A methionine flanked by leucines lies at the centre of a largely helical site on the target, a RING-type E3 ubiquitin transferase from flowering plants (Mesangiospermae). The sequence shown may be a single domain of that protein. The binder is a two-helix minibinder of 67 residues. All structures here are computed rather than measured, as is every verdict on whether a swap strengthens, weakens or maintains binding.

Target sequence: MKLQKANEELGSMFPLFNEFSGSGNALERVLALEIELAEALQAKKRSSILFQSSFFKQHSDEEAVFKSFRDINELIKDMLELKGRYTTVETQLKEMHDRYSQLSLQFAEVEGERQKLTMTLKNVRASKKALCLNRSSSASLGDHSS

Starting binder, which serves as the first lead: MDDEEREEIKRLLRLLIRAISRIQRILEDLYEVFAAVGDDDSAAQARSVSERFSRVKNNLERFLRSL

Backbone model:
Amino acid sequence: MKLQKANEELGSMFPLFNEFSGSGNALERVLALEIELAEALQAKKRSSILFQSSFFKQHSDEEAVFKSFRDINELIKDMLELKGRYTTVETQLKEMHDRYSQLSLQFAEVEGERQKLTMTLKNVRASKKALCLNRSSSASLGDHSS
Amino acid sequence: MDDEEREEIKRLLRLLIRAISRIQRILEDLYEVFAAVGDDDSAAQARSVSERFSRVKNNLERFLRSL
């Protein structure tokens, strides 16, 4: 990918980088998902055991509840897939952030060297001007001891 | 079904329903992240999973009310 195209892609994602990277909230939410998933599995398991024991005695809604418990199992599998996709996105955004950070450092280095060069050129001009004035008032600025 | 067994079933159903609600809030956050990075397939999956959890939650809430 050409540098210009890479810069445009990073620039278009820059606001998203700040929201995503600076938001420990999104990462904390994904980590909390495992805790909530374990809690939901526990609650489902205990509810199923108790529902089986009381089921013979009372309820016409049995099919909907059993379907709901089966659906929770399938949904947990889908959640694990989504967690995997999120981890991939997080890795990609971290890599893009690292590349943007390196580009920013390189830009700052170039700007700092430009400023140093500018000051060096100003000092050379000033020294050259002073040397020319001294040359017109005295012969050679010869060797000084040291 | 005796009173103690019914109350324990109610308690476990409330815990499960609350866990599903917390999961749905996380799914909304995941949807927004996937949409923001342009992963439309994962964003659609996050929304689909959230809608399926809503149907499950509604069924469990109906059963809870019947107890």
């Amino acid at each position: 990918m050409k540098l210009q195209k890479a810069n445009e892609e990073l620039g278009s994602m820059f606001p998203l980088f700040n929201e995503f990277s600076g938001s420990g909230n999104a990462l904390e939410r994904v980590l909390a998902l495992e805790i909530e998933l374990a809690e939901a599995l526990q609650a489902k398991k205990r509810s199923s055991i108790l529902f089986q024991s009381s089921f013979f005695k009372q309820h016409s809604d049995e099919e909907a509840v059993f379907k709901s418990f089966r659906d929770i199992n399938e949904l947990i599998k889908d959640m694990l897939e989504l967690k995997g996709r999120y981890t991939t996105v997080e890795t990609q955004l971290k890599e893009m952030h690292d590349r943007y950070s390196q580009l920013s450092l390189q830009f700052a280095e170039v700007e700092g060297e430009r400023q140093k060069l500018t000051m060096t050129l100003k000092n050379v001009r000033a020294s050259k001007k002073a040397l020319c004035l001294n040359r017109s008032s005295s012969a050679s600025l010869g060797d000084h001891s040291s | 079904m005796d009173d103690e067994e019914r109350e324990e079933i109610k308690r476990l159903l409330r815990l499960l329903i609350r866990a599903i609600s917390r999961i749905q809030r996380i799914l909304e956050d995941l949807y927004e992240v996937f949409a923001a990075v342009g992963d439309d397939d994962s964003a659609a999956q996050a929304r689909s999973v959230s809608e399926r959890f809503s149907r499950v939650k509604n069924n469990l809430e109906r059963f809870l009310r019947s107890l």

The first mutant swaps E to R at position 5, L to V at position 16 and F to Y at position 34. Binder E5 only grazes the target, binder L16 rests against target A40, A43 and I72, and binder F34 lies among target L82, R85, Y86 and V89. The predicted effect is negative, and no reliable placement emerges. A shorter side chain at 16 or a hydroxyl at 34 could disturb nonpolar packing, but the swaps cannot be separated.

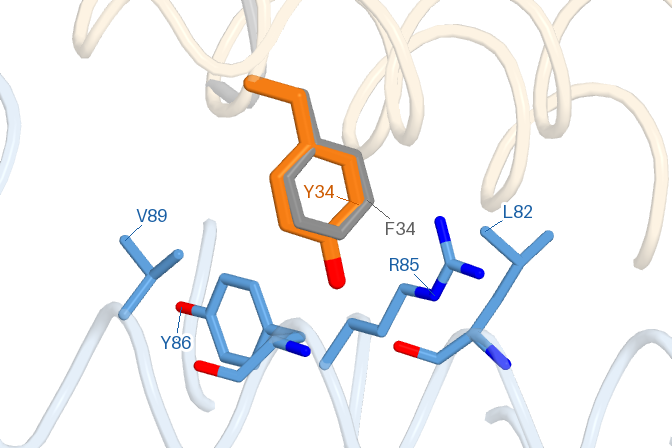
F to Y at position 34, with the mutant laid onto the earlier pose near target L82, R85, Y86 and V89 (old side chain gray, new orange, target residues blue). Throughout, dashed lines are the polar contacts of just the one model drawn; some don't hold up in repeat predictions, and the text doesn't count them.

The next swap is R to K at position 52, where the arginine leans on target L75 and forms a salt bridge with D78. The predicted effect is neutral, so the starting design stays. Lysine keeps the L75 contact but loses the bridge, which suggests that this charge pair contributes little.

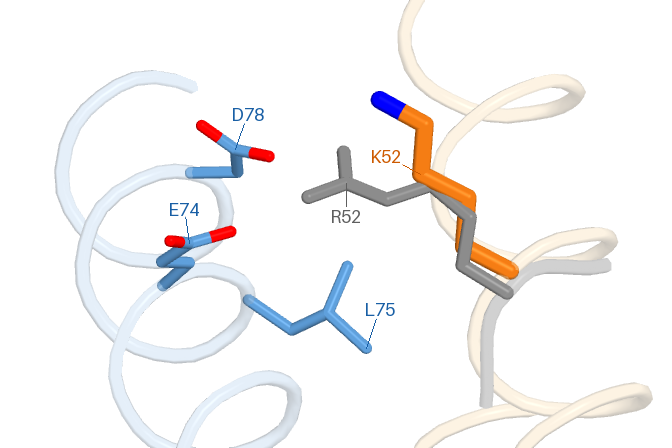
R to K at position 52, beside target E74, L75 and D78.

Another mutant combines L to V at position 15, L to W at position 16 and L to Y at position 27. The first of these leucines has no consistent partner, the second meets target A40, A43 and I72, and the third touches M79, the central methionine. The predicted effect is strongly negative. The binding mode becomes uncertain, perhaps because large rings fit poorly in spaces that suit leucine, though no swap is isolated.

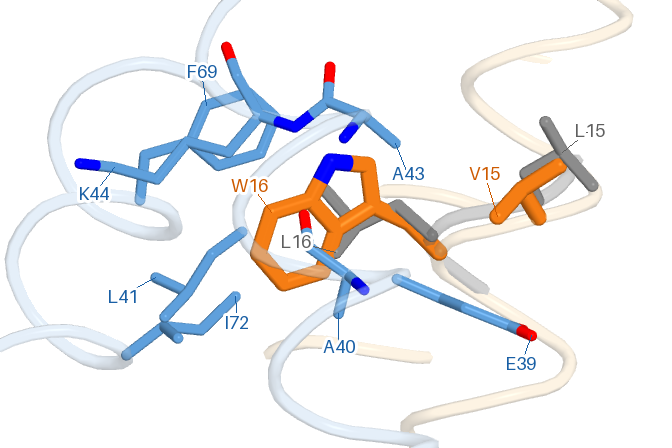
L to W at position 16 and L to V at position 15, near target A40, A43, K44 and I72.

L to R at position 13 replaces a leucine that makes no lasting contact with the target. Even so, the predicted effect is negative. The mutant has no dependable pose, and the contacts do not explain why. A charge here may unsettle the binder's own packing or its approach to the target.

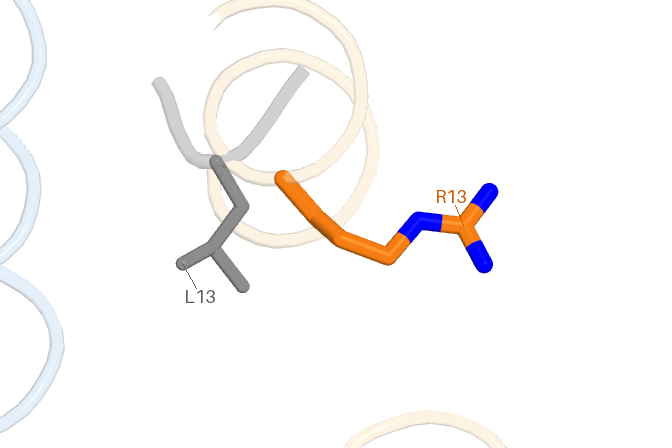
L to R at position 13, with no target residue close enough to be drawn.

That position changes again in a mutant with L to H at position 13, I to M at position 26 and A to T at position 36. Binder I26 lies against target R29 and L33, while binder A36 just brushes target L16. The predicted effect is negative, again without a trustworthy placement. Both polar replacements at 13 thus accompany a loss, although the other swaps may contribute here.

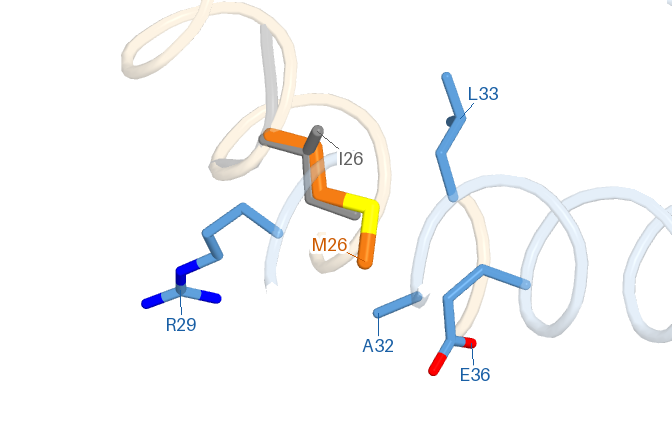
I to M at position 26, with the mutant laid onto the earlier pose near target R29, A32, L33 and E36.

I to L at position 23 alters a side chain that touches target L33, E36, L37 and M79. The predicted effect is positive, and this mutant becomes the current lead. Leucine retains M79 and exchanges the other partners for target V30, while binder I20 gains target I72. Moving the branch point away from the backbone may let the first helix settle differently, and leucine also favors helices more than isoleucine does.

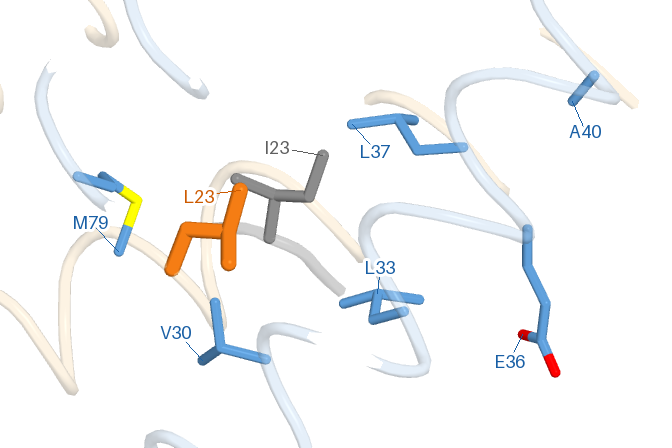
I to L at position 23, among target V30, L33, L37 and M79.

The same swap, I to L, is then made at position 9, where the isoleucine now touches target K44. This time the predicted effect is neutral, and the lead is unchanged. Leucine reaches target L50 and F51 instead, and binder M1, E8 and L12 pick up contacts nearby. This end of the helix apparently has several comparable ways to rest on the target.

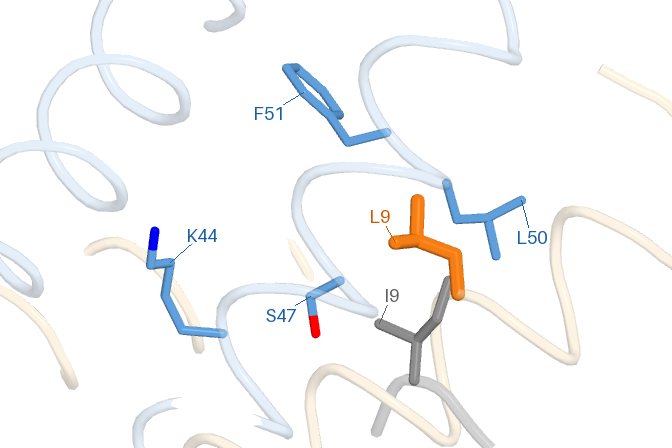
I to L at position 9, near target K44, S47, L50 and F51.

R to V at position 22 removes an arginine that bridged to target E36 and E39 at the start but has no regular partner in the current lead. The predicted effect is positive, and the swap is carried forward. Valine itself only skims target E19, A26 and R29. Elsewhere, binder L16 and I20 gain target V30, and binder E5 forms a salt bridge with target K44. The benefit may be indirect, with the loss of a long, charged side chain allowing the helix to reseat.

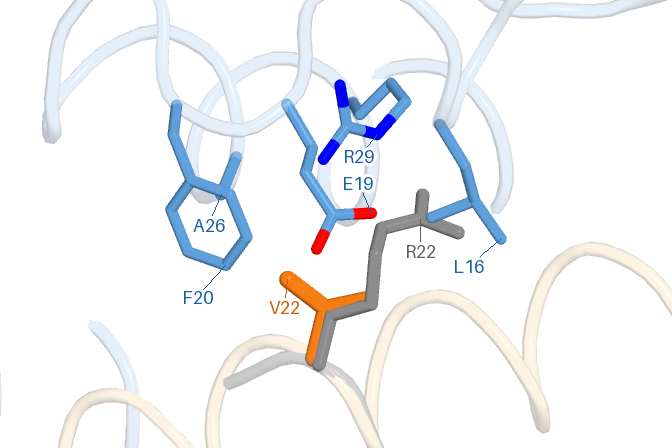
R to V at position 22, with the old binder laid onto the new pose near target E19, A26 and R29.

The following mutant carries I to Y at position 26, whose isoleucine now sits against target F20 and M79. The predicted effect is neutral, and isoleucine stays. Tyrosine spreads over target E19, F20, G22, S23 and A26 but gives up M79, so the broader contact may merely compensate for that loss.

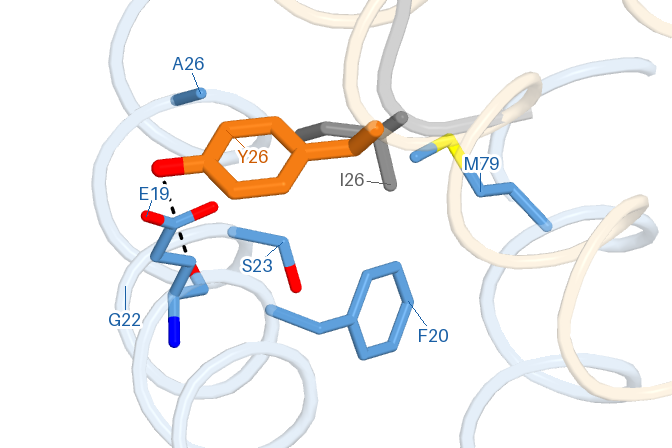
I to Y at position 26, with target E19, F20, S23, A26 and M79.

R to V at position 6, R to K at position 25 and V to T at position 56 come together. Binder R6 touches target F55, binder R25 has no stable partner, and binder V56 meets target I72. Their joint predicted effect is positive, and all three enter the current lead. Binder V6 now contacts target K44 as well as F55, T56 adds target S68, and K25 remains free. Binder D3 also bridges to K44. Removing a positive charge near that lysine could help, as could a hydroxyl near S68, but neither can be credited alone.

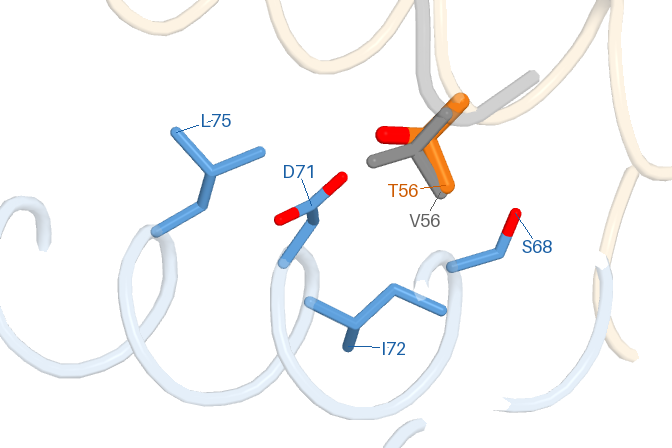
V to T at position 56, near target S68, D71, I72 and L75.

On the second helix, one mutant swaps Q to M at position 45, L to F at position 60 and F to Y at position 63. The glutamine touches target L82 and hydrogen-bonds to R85, the leucine meets target S68, and the phenylalanine nestles among target L41, F55, F56 and V65. The predicted effect is negative. Binder M45 loses the hydrogen bond, and F60 extends to target V65, F69 and I72. Binder Y63 trades target F55 and F56 for the acidic D61 and E62, and the salt bridges to target K44 disappear. Leaving the aromatic patch is a plausible cost, though it is not tested separately.

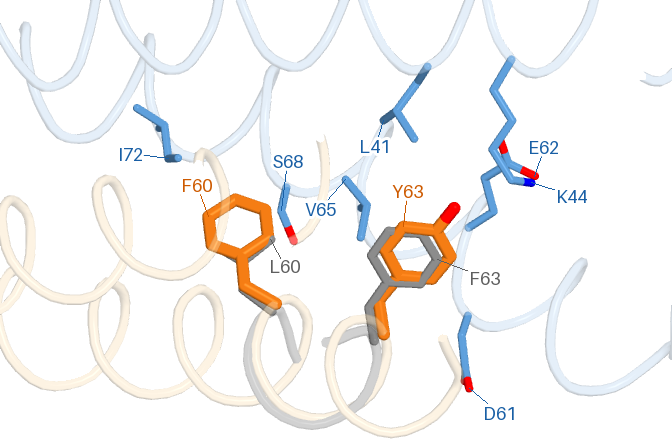
F to Y at position 63 and L to F at position 60, near target L41, D61, E62, V65 and S68.

The next mutant has L to N at position 23, L to A at position 30 and F to N at position 63. Binder L23 touches target A26, L27, V30 and M79, binder L30 meets target F20 and Y86, and F63 occupies the patch just described. Here the predicted effect is strongly negative, and the binder cannot be placed with any assurance. Small or polar replacements probably strip away nonpolar contact all along the site, with each swap's share unknown.

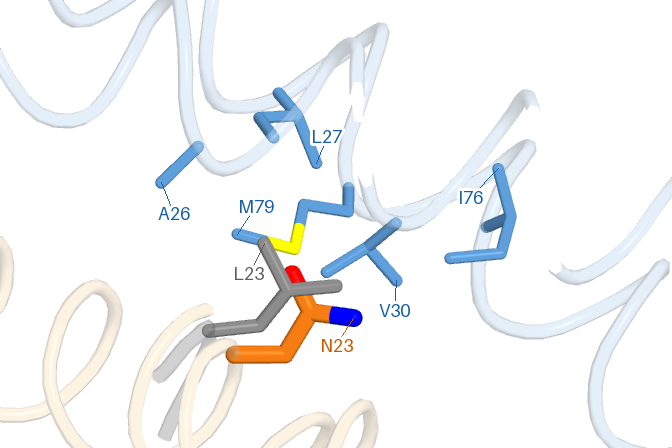
L to N at position 23, near target A26, L27, V30 and M79.

A to E at position 19 lengthens a side chain that scarcely reaches target V30 and L33. The predicted effect is neutral, and alanine is retained. Glutamate lies against target R29 and L33 and forms a salt bridge with R29, while binder D3 and V6 lose target K44. The gain and losses may cancel, or all may be minor.

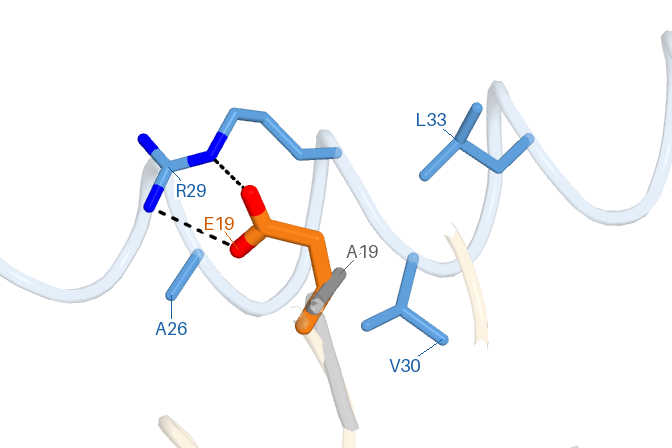
A to E at position 19, beside target R29, V30 and L33.

F to Y at position 53 adds a hydroxyl to a ring that rests on target L75 and M79. The predicted effect of this lone swap is strongly negative. Tyrosine keeps L75 but loses M79. The likely reason is that this nonpolar surface offers the hydroxyl no hydrogen-bonding partner to repay its separation from water.

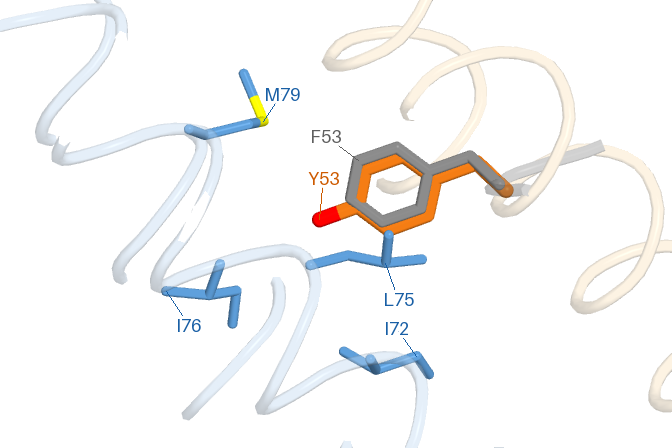
F to Y at position 53, among target I72, L75, I76 and M79.

E to R at position 8 reverses a negative charge that sits close to target E36. The predicted effect is neutral, leaving the current lead in place. Arginine turns the like-charge pairing into a salt bridge, but surrounding water probably screens both interactions.

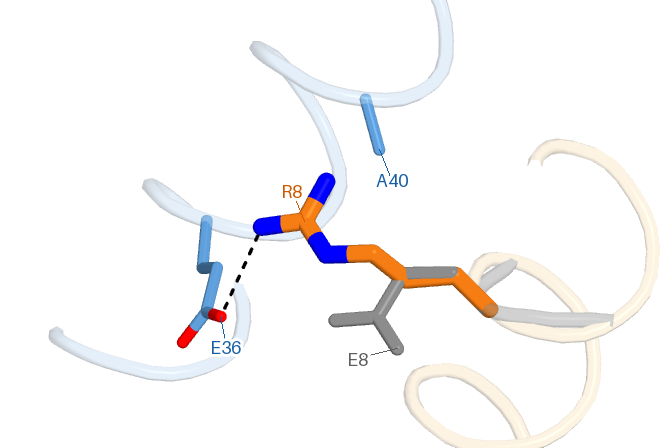
E to R at position 8, near target E36 and A40.

A further mutant joins E to D at position 5, I to L at position 26 and L to D at position 60. Binder E5 bridges to target K44 and hydrogen-bonds to S47, binder I26 touches target F20 and S23, and binder L60 meets target S68. The predicted effect is strongly negative. Binder D5 keeps the bridge but loses S47, L26 keeps the same partners, and D60 hydrogen-bonds to S68. Binder D3, V6 and I9 also shed contacts. Aspartate at 60 is a reasonable suspect, being charged and a poor helix former, but the cause is unresolved.

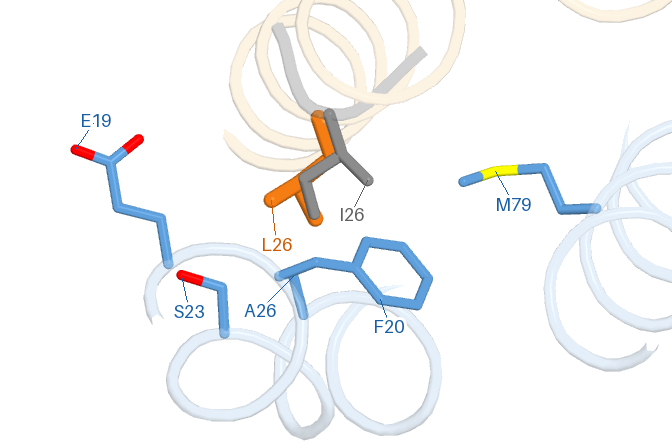
I to L at position 26, near target F20, S23 and M79.

Q to M at position 45 now appears alone, replacing the glutamine that touches target L82 and hydrogen-bonds to R85. The predicted effect is neutral, and glutamine remains. Methionine lies along target D78, E81 and L82, apparently making up for the lost bond. This points to positions 60 and 63 as the likelier source of the earlier loss that included this swap.

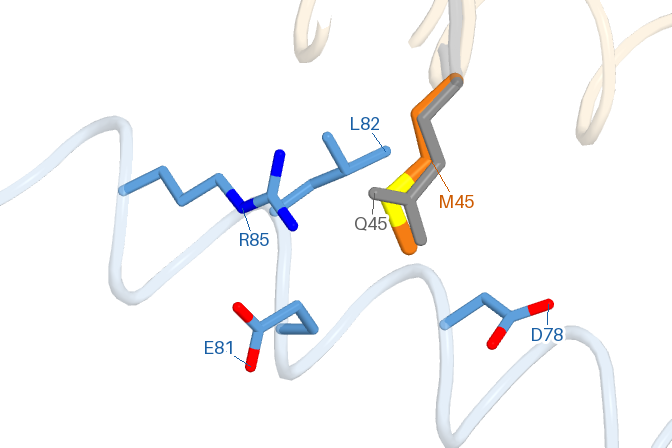
Q to M at position 45, beside target D78, E81, L82 and R85.

Another mutant makes L to Y at position 15, V to F at position 49 and T to G at position 56. The old side chains touch target L33, target L75, and target S68 and I72, respectively. The predicted effect is negative. Binder Y15 retains L33 and F49 extends to target D78, M79 and L82, whereas G56 loses I72 and hardly reaches S68. Glycine may leave a gap and loosen the helix, or the new rings may crowd their neighbors.

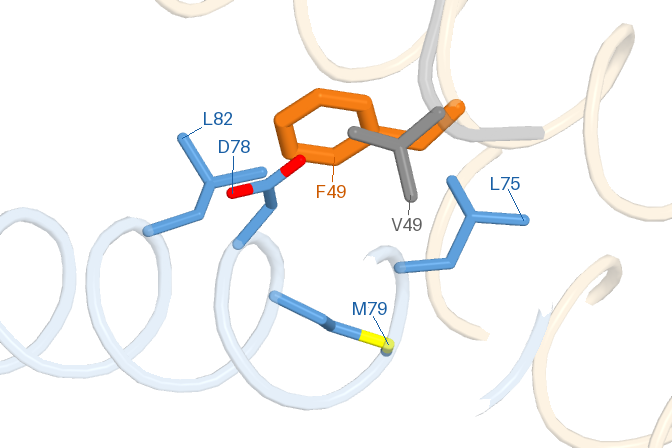
V to F at position 49, against target L75, D78, M79 and L82.

The best design overall carries R to V at positions 6 and 22, I to L at position 23, R to K at position 25 and V to T at position 56. Relative to the start, the predicted effect is strongly positive, and the interface is modelled with confidence.

Best design: MDDEEVEEIKRLLRLLIRAISVLQKILEDLYEVFAAVGDDDSAAQARSVSERFSRTKNNLERFLRSL

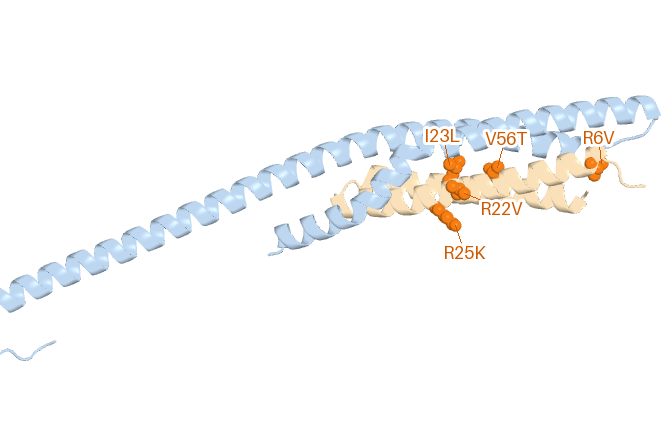
The whole final complex, with the target pale blue, the binder pale orange and side chains that differ from the start as orange spheres.

For this target, the predictions favor a long nonpolar face centred on its M79. Binder position 53 is best served by phenylalanine rather than tyrosine against target L75 and M79, and position 23 by leucine rather than isoleucine against target V30 and M79. Leucine also appears worth keeping at 13, which meets target L37 in the best design. The remaining support comes from binder L16, L27 and L30, F34 by target Y86, and F63 by target F55 and F56, although these were changed only in combination. The favored design also has valines in place of arginines at 6 and 22, and threonine at 56 facing target S68 and I72.

Binder positions 8, 19, 45 and 52 tolerate the swaps tried, and adding salt bridges at 8 or 19 brings no predicted gain. The predictions argue against polar groups on the nonpolar face and suggest caution with marked changes in side-chain size there, even when these add contacts.